Mutating a minibinder against a Rikenellaceae nucleotidyltransferase

The target is a nucleotidyltransferase from Rikenellaceae, possibly a single domain of it, with the sequence: MKLTGPRLSLHLPRRMAELRNRLSRARYFRGHGVHSPFVYDIVREVFMRHTLLDGDRRLYETLLSAGVPHRRAVQLQNLAIHCGYASFGMNRADADLCIVTRDLPRAETLALLRRAREEGHTVAVMSPYDGRERQALCAQIVAGHRSTTVDNRGYLLVFNNYLPKQHFRL

The starting minibinder is: SEEELLDLVEEFLEAIAEGDEEAMYRILKRIVEALEEIVKEEEVDNEDLLYAILGHKIAVENGENPDKIREFLIDILDEMLQ

This is the structural model for those sequences.
Amino acid sequence: MKLTGPRLSLHLPRRMAELRNRLSRARYFRGHGVHSPFVYDIVREVFMRHTLLDGDRRLYETLLSAGVPHRRAVQLQNLAIHCGYASFGMNRADADLCIVTRDLPRAETLALLRRAREEGHTVAVMSPYDGRERQALCAQIVAGHRSTTVDNRGYLLVFNNYLPKQHFRL
Amino acid sequence: SEEELLDLVEEFLEAIAEGDEEAMYRILKRIVEALEEIVKEEEVDNEDLLYAILGHKIAVENGENPDKIREFLIDILDEMLQ
């Protein structure tokens, strides 16, 4: 957002800062029924974080070596730590977090996703916008998935959780 | 517009003060719409702002505790003020 347009108004930034401060002081303490903070915690604790969490760095190093941009590699490593995933695998379904690279053929990608669904594993489908065929594959994956999917531009996350079907896109 | 967004934030604060939870969620959904309009019209490319907006949208869609949703609104305004 830009606060310095041709119609400069000192009131807009000051009003915004005032309302921000009022939000910080406002409290609503009534309890809610049980609902899952799963996805919004991932945005706050994983996507928005710029630095690696303490712990394993092997996924991060693997992704960097594969040419994944730094922030996205940090995010995927932190996702594994945040979610308590004990293992990751490149183009394999036998891990808590399965990374599907751009070059895995369509049929193998869909087979991997079916197996990950059966075993309750999370899948990151890399490079969802790299070409018309890749976009169509990822659209098919989202359309057919029954729980959470998150399109984070550099990868499509496919969670196999108990939440209803939802798709979020950056 | 940013002005519309701030009007809605003020309405949200009033709904909190009244304890009107139905109004809180109704206004939060309108805030999602206003934010999406701002992102499109201004062609926002600040990823931290985009993530804060995404977090807000997810939290509203899932009916999260208003205090959690409020935290994303604070993040959004902080990013806009930079």
């Amino acid at each position: 957002m830009k606060l310095t347009g041709p119609r400069l108004s000192l009131h807009l930034p000051r009003r915004m800062a005032e309302l921000r401060n009022r939000l910080s002081r406002a409290r609503y303490f009534r309890g809610h029924g049980v609902h899952s903070p799963f996805v919004y915690d991932i945005v706050r604790e994983v996507f928005m974080r710029h630095t690696l969490l303490d712990g394993d760095r092997r996924l991060y190093e693997t992704l960097l070596s594969a040419g994944v941009p730094h922030r996205r590699a940090v995010q995927l490593q932190n996702l594994a730590i945040h979610c308590g995933y004990a293992s990751f695998g490149m183009n394999r379904a036998d891990a808590d977090l399965c990374i599907v690279t751009r070059d895995l053929p369509r049929a193998e990608t869909l087979a991997l996703l079916r197996r990950a669904r059966e075993e309750g594993h999370t899948v990151a489908v890399m490079s969802p916008y790299d070409g018309r065929e890749r976009q169509a594959l990822c659209a098919q994956i989202v359309a057919g998935h029954r729980s959470t999917t998150v399109d984070n531009r550099g990868y499509l996350l496919v969670f196999n959780n108990y939440l209803p079907k939802q798709h979020f896109r950056l | 517009s940013e002005e519309e967004l701030l009007d809605l934030v003020e309405e949200f604060l009033e709904a909190i003060a009244e304890g009107d939870e139905e109004a809180m969620y109704r206004i939060l959904k309108r805030i999602v719409e206003a934010l999406e309009e701002i992102v499109k019209e201004e062609e926002v490319d600040n990823e931290d702002l985009l993530y804060a907006i995404l977090g807000h949208k997810i939290a509203v869609e899932n009916g999260e505790n208003p205090d959690k949703i409020r935290e994303f609104l604070i993040d959004i305004l902080d990013e806009m003020l930079q």

All structures and binding effects here are predicted by computation, and none is measured.

1. Changing binder leucine 13 to asparagine is predicted to weaken binding greatly against the baseline, the best design so far and at this point the starting one. Leu13, in helix 1, rests against target Arg22 and Leu23, whereas asparagine reaches only Arg22. Binder Leu6 and Asp7 also lose contacts. A polar amide probably makes a poor partner for the target's leucine.

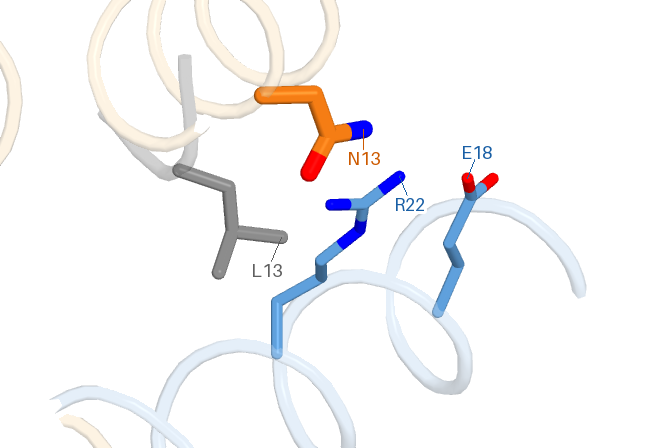
Leucine 13 to asparagine near target Glu18 and Arg22, with the old binder overlaid on the new pose, the old side chain gray, the new one orange and target residues blue. Each close-up shows one of several predicted models, with close polar atoms joined by dashes; the text follows the consensus of the predictions, so the two can differ.

2. Alanine 52 to methionine, in helix 3, is computed to be unfavorable. The alanine only grazes target Met48, while methionine lies against it. The added contact does not explain the loss, though the longer side chain may be hard to accommodate.

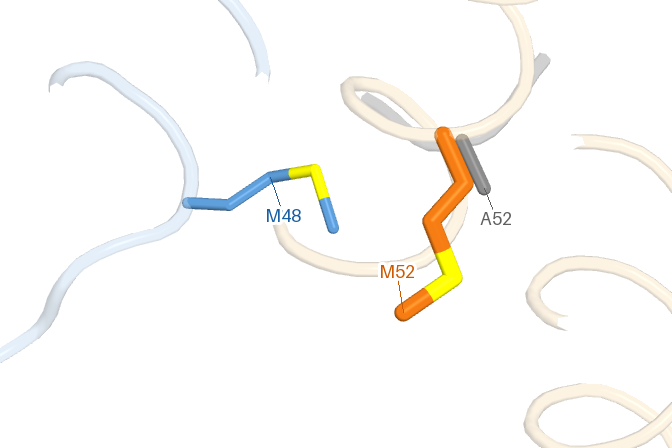
Alanine 52 to methionine beside target Met48.

3. With tyrosine 51 to arginine and leucine 81 to tyrosine, computed binding goes down sharply, and no reliable complex emerges. Binder Tyr51 normally nestles among target Phe47, Met48, Arg71 and Leu170, and hydrogen-bonds to Arg72, Gln75 and Asn152. Binder Leu81, in helix 4, covers target Pro13, Met16 and Ala17. A positive charge beside the target's arginines could be repelled, but either mutation may be responsible.

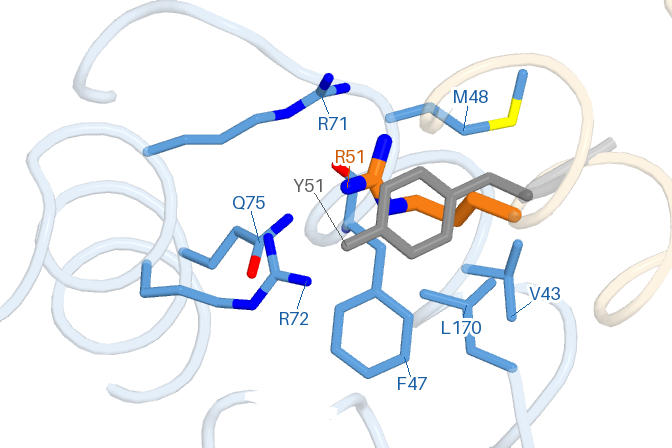
Tyrosine 51 to arginine, overlaid on the earlier pose, among target Phe47, Met48, Arg71, Arg72, Gln75 and Leu170.

4. The variant changing glutamate 47 to proline scores far below the baseline and cannot be placed on the target with confidence. Glu47, in helix 3, forms salt bridges with target Arg71 and Arg72. Proline offers no charge, which likely removes an anchor, and it also constrains the backbone.

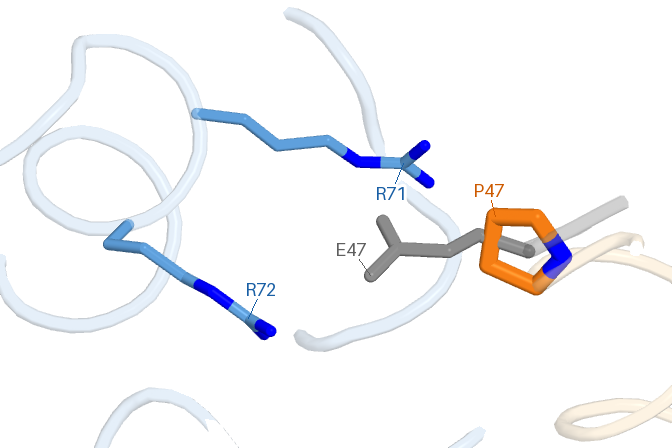
Glutamate 47 to proline near target Arg71 and Arg72.

5. Leucine 54 to valine is predicted to weaken binding substantially. From helix 3, leucine spans target Val43 and Leu170, but valine keeps only Leu170. Binder Asn62 also loses its hydrogen bond to target Gln166. Valine appears too short for this hydrophobic site, and its branching is less suited to a helix.

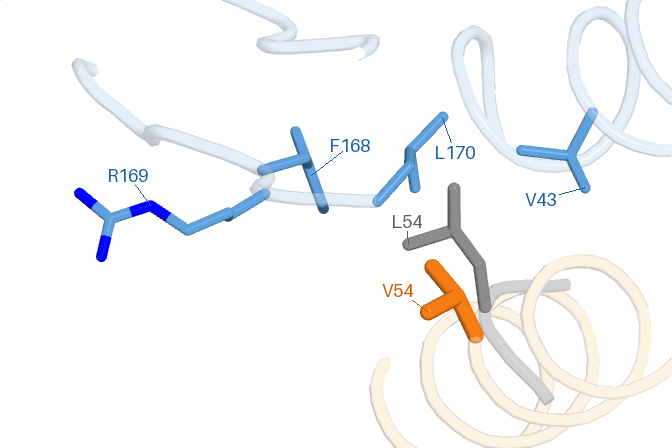
Leucine 54 to valine near target Val43, Phe168, Arg169 and Leu170.

6. Valine 44 to isoleucine together with isoleucine 74 to valine is computed to be favorable. Loop position 44 loses a faint contact with target Met1, while Val74 in helix 4 retains the contacts with target Arg20, Leu23 and Ser24. Binder Arg70 gains a hydrogen bond to the backbone of target Ser24. The smaller valine may let this helix settle closer, although neither mutation is tested alone. Both enter the baseline.

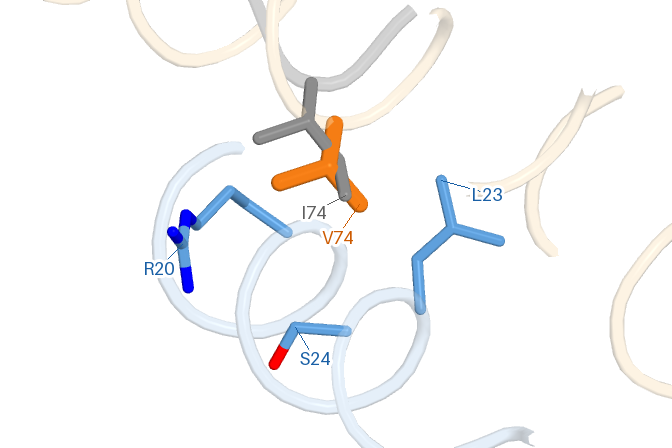
Isoleucine 74 to valine beside target Arg20, Leu23 and Ser24.

7. Computed binding falls steeply with aspartate 48 to isoleucine and tyrosine 51 to tryptophan. Binder Asp48, in helix 3, makes a salt bridge with target Arg71 and a hydrogen bond to His50; isoleucine replaces these with nonpolar contact to Met48 and His50. Tryptophan keeps several of the tyrosine's neighbors but loses target Met48, Arg71 and the hydrogen bond to Gln75. Lost polar pairing at either position could account for the result.

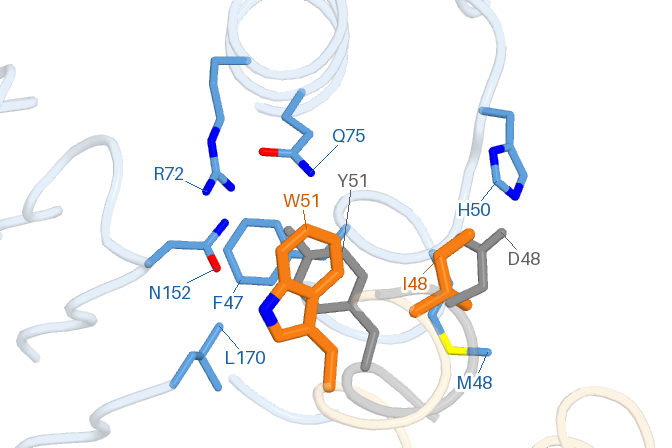
Tyrosine 51 to tryptophan and aspartate 48 to isoleucine near target Phe47, Met48, His50, Gln75, Asn152 and Leu170.

8. Combining aspartate 7 to glutamate with aspartate 48 to asparagine is computed to be strongly unfavorable. In helix 1, the salt bridge to target Arg15 fades to a marginal contact, although glutamate preserves the charge. Asn48 hydrogen-bonds to target Arg71 and the Met48 backbone, but is neutral. These conservative mutations each give up a salt bridge, and their costs cannot be separated.

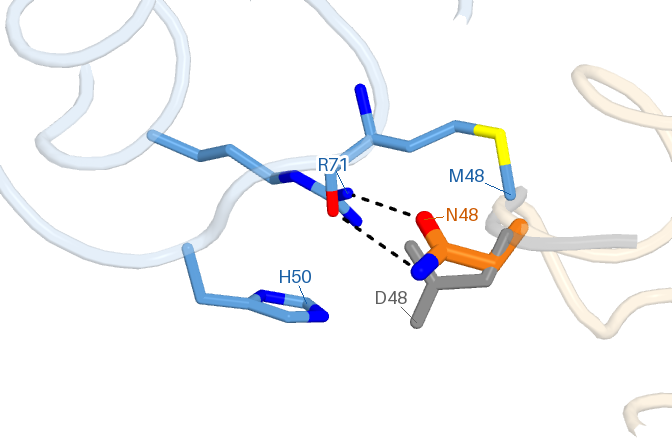
Aspartate 48 to asparagine near target Met48, His50 and Arg71.

9. Aspartate 48 to tyrosine, on its own, scores well below the baseline. The ring lies against target Met48, His50 and Arg71, and a hydrogen bond to His50 survives, but the salt bridge is gone. This suggests that negative charge matters more here than contact area.

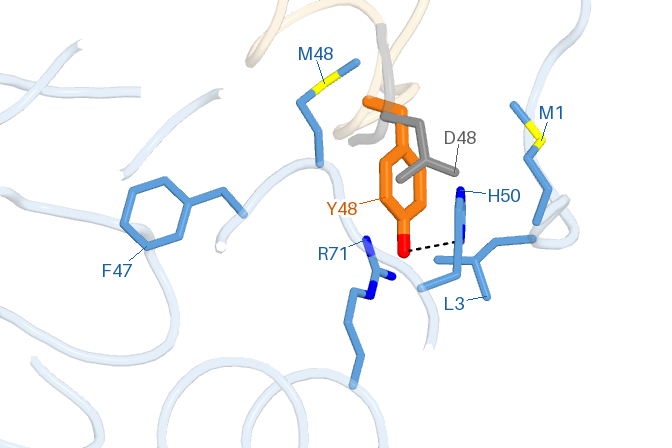
Aspartate 48 to tyrosine near target Phe47, Met48, His50 and Arg71.

10. Glutamate 2 to tyrosine is predicted to strengthen binding. In helix 1, the glutamate touches target Leu12 without forming a salt bridge, whereas tyrosine covers both Leu12 and Met16. An aromatic ring plausibly suits this nonpolar patch better than a carboxylate. Farther away, binder Glu64 gains a hydrogen bond to target Tyr40. Tyr2 joins the baseline.

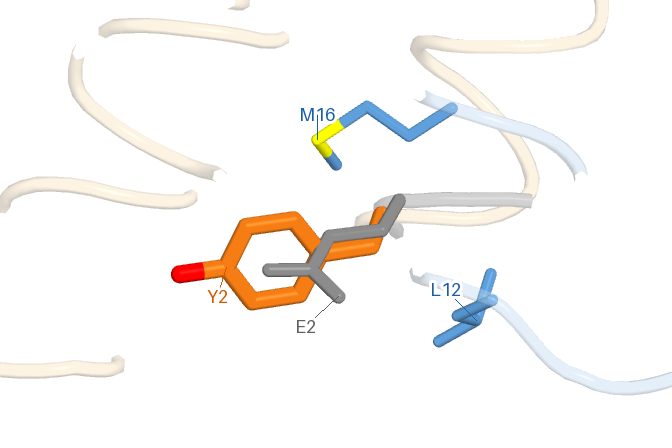
Glutamate 2 to tyrosine beside target Leu12 and Met16.

11. With asparagine 62 to glutamine, in helix 3, computed binding goes down. Glutamine keeps the hydrogen bond to target Gln166 and adds contact with Pro37. However, binder Glu61 parts from target Phe168, and binder Glu64 loses its contact with His35 and its hydrogen bond to Tyr40. The extra length may disturb these neighbors.

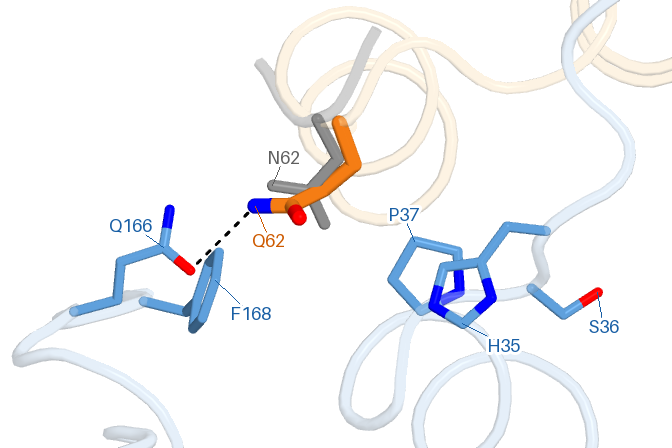
Asparagine 62 to glutamine near target His35, Pro37, Gln166 and Phe168.

12. The pair glutamate 3 to aspartate and lysine 68 to glutamate is computed to be unfavorable. Before and after, position 3 in helix 1 only brushes target Leu12 and Arg15, and position 68 in helix 4 only brushes Tyr40. Binder Glu21, Glu61 and Glu64 lose contacts, but the mutated residues offer no clear explanation.

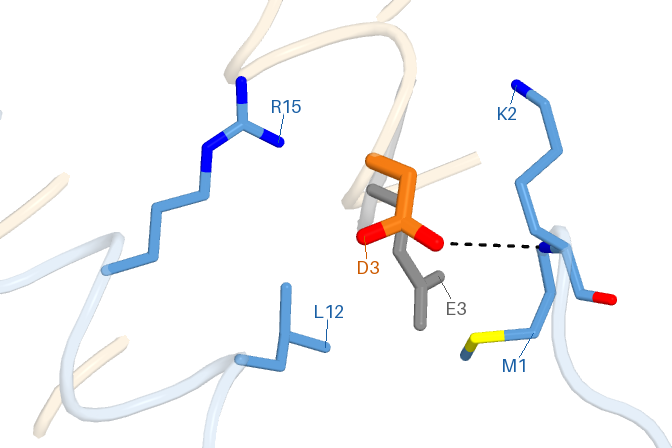
Glutamate 3 to aspartate near target Met1, Lys2, Leu12 and Arg15.

13. Aspartate 48 to tyrosine plus asparagine 62 to glutamine is predicted to weaken binding markedly. Tyr48 now has no lasting hold on the target, and Gln62 merely skims target Pro37, Gln166 and Phe168. The original polar bonds vanish at both positions, consistent with each mutation being unfavorable alone.

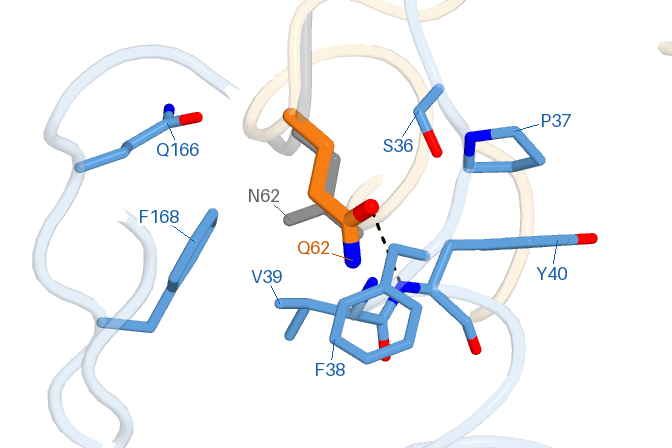
Asparagine 62 to glutamine near target Pro37, Gln166 and Phe168, with the old binder overlaid on the new pose.

14. Changing tyrosine 25 to phenylalanine, in helix 2, gives a variant that scores below the baseline. Removing the hydroxyl ends a slight contact with target His32, and binder Glu21 loses its hydrogen bond to that histidine. The tyrosine may help organize this polar edge.

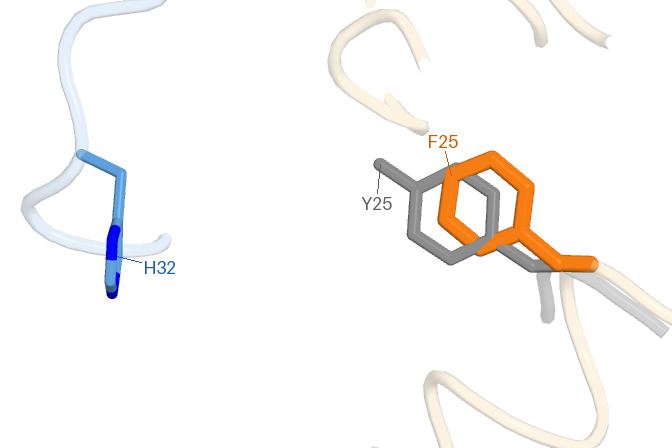
Tyrosine 25 to phenylalanine near target His32.

15. Computed binding drops considerably with leucine 13 to phenylalanine and leucine 81 to phenylalanine. Binder Phe13 retains target Arg22 and Leu23 and adds Leu19, while Phe81 keeps Met16 but trades Pro13 and Ala17 for Leu12. Binder Glu10 loses its salt bridge to target Arg22, and binder Tyr2 leaves Met16. One or both rings may be too bulky.

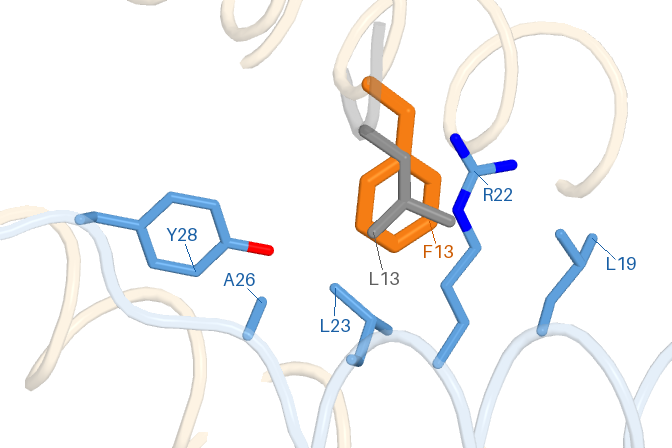
Leucine 13 to phenylalanine among target Leu19, Arg22, Leu23, Ala26 and Tyr28.

16. Aspartate 48 to tyrosine, now in the baseline carrying Tyr2, is again computed to be highly unfavorable. The ring contacts target Met48, His50 and Arg71, this time with neither of the aspartate's polar bonds. The repeat supports a need for the carboxylate.

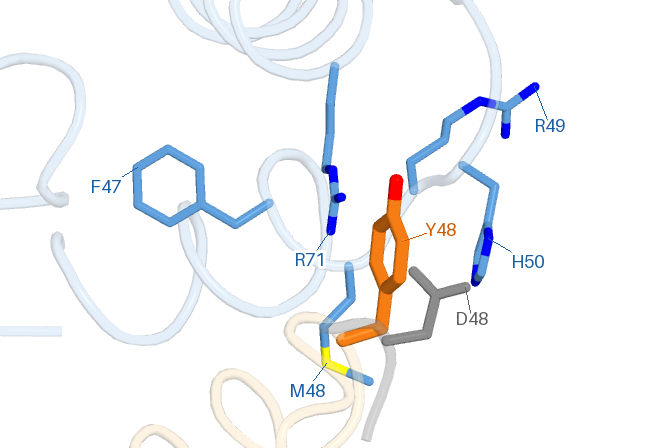
Aspartate 48 to tyrosine near target Met48, Arg49, His50 and Arg71.

17. A variant with tyrosine 25 to leucine and glycine 63 to histidine scores far below the baseline. As with phenylalanine at position 25, target His32 loses touch with that residue and with binder Glu21. Loop position 63 makes no persistent target contact in either form, but adjacent Glu64 loses target His35. Replacing glycine might strain the loop, though its share of the loss is unknown.

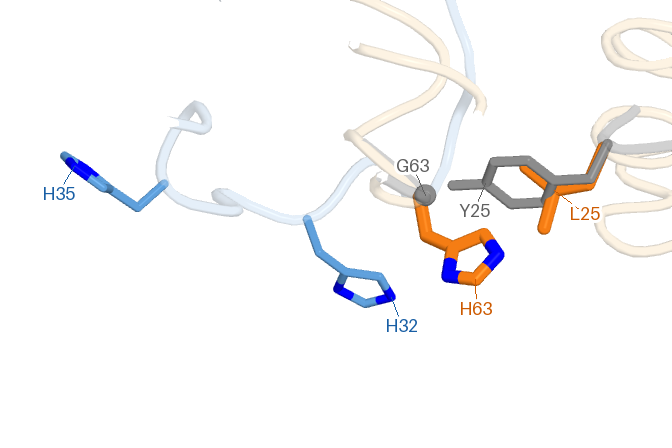
Glycine 63 to histidine and tyrosine 25 to leucine near target His32 and His35.

18. Isoleucine 58 to methionine with leucine 73 to glycine is predicted to weaken binding severely. In helix 3, methionine keeps target Val39, Tyr40 and Phe168 and adds Val43. In helix 4, glycine gives up the contact with target Leu23. The binder shifts, and its Phe12 also leaves Leu23. Glycine could open a cavity and loosen the helix, but the methionine may contribute too.

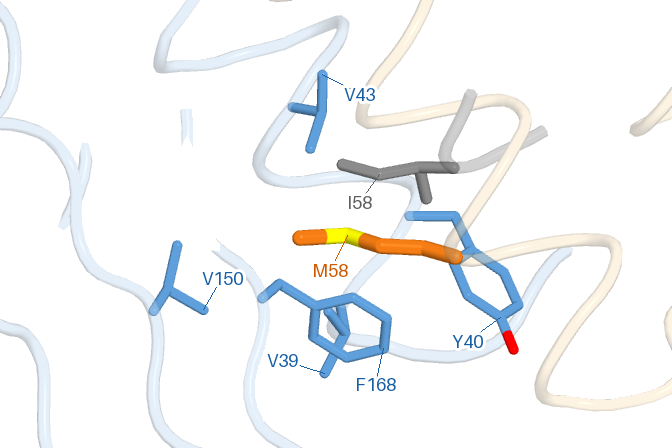
Isoleucine 58 to methionine among target Val39, Tyr40, Val43, Val150 and Phe168.

The best design carries glutamate 2 to tyrosine, valine 44 to isoleucine and isoleucine 74 to valine. It scores above the starting design, and its interface is predicted with confidence.

Its sequence is: SYEELLDLVEEFLEAIAEGDEEAMYRILKRIVEALEEIVKEEEIDNEDLLYAILGHKIAVENGENPDKIREFLVDILDEMLQ

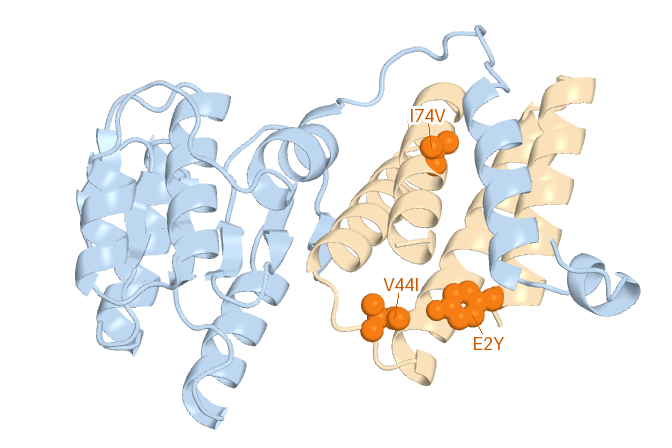
The final complex, with the target pale blue, the binder pale orange and the side chains that differ from the start as orange spheres.

Against this target, the predictions favor acidic side chains facing its arginines. Binder Glu47 and Asp48 meet target Arg71, with Glu47 also reaching Arg72, and these have the clearest support. Binder Asp7 and Glu10 pair with target Arg15, and Glu10 with Arg22 as well.

The nonpolar surfaces favor a close fit. Binder Tyr2 covers target Leu12 and Met16, and binder Leu81 also lies on Met16. Binder Leu13, Leu73 and Val74 gather around target Leu23, while binder Leu54 and Ile58 cover target Val43, Val39 and Phe168. Binder Tyr51 combines a ring against target Phe47 and Leu170 with hydrogen bonding, although its replacements are tested only alongside other mutations. At the edges, the predictions prefer a small Ala52, the short amide of Asn62 and the hydroxyl of Tyr25.

The predictions argue against removing the charge at binder position 47 or 48, making position 13 polar, or shortening position 54. Added bulk is favorable at position 2, but extra contact elsewhere does not appear to repay a lost salt bridge or disturbed neighbors.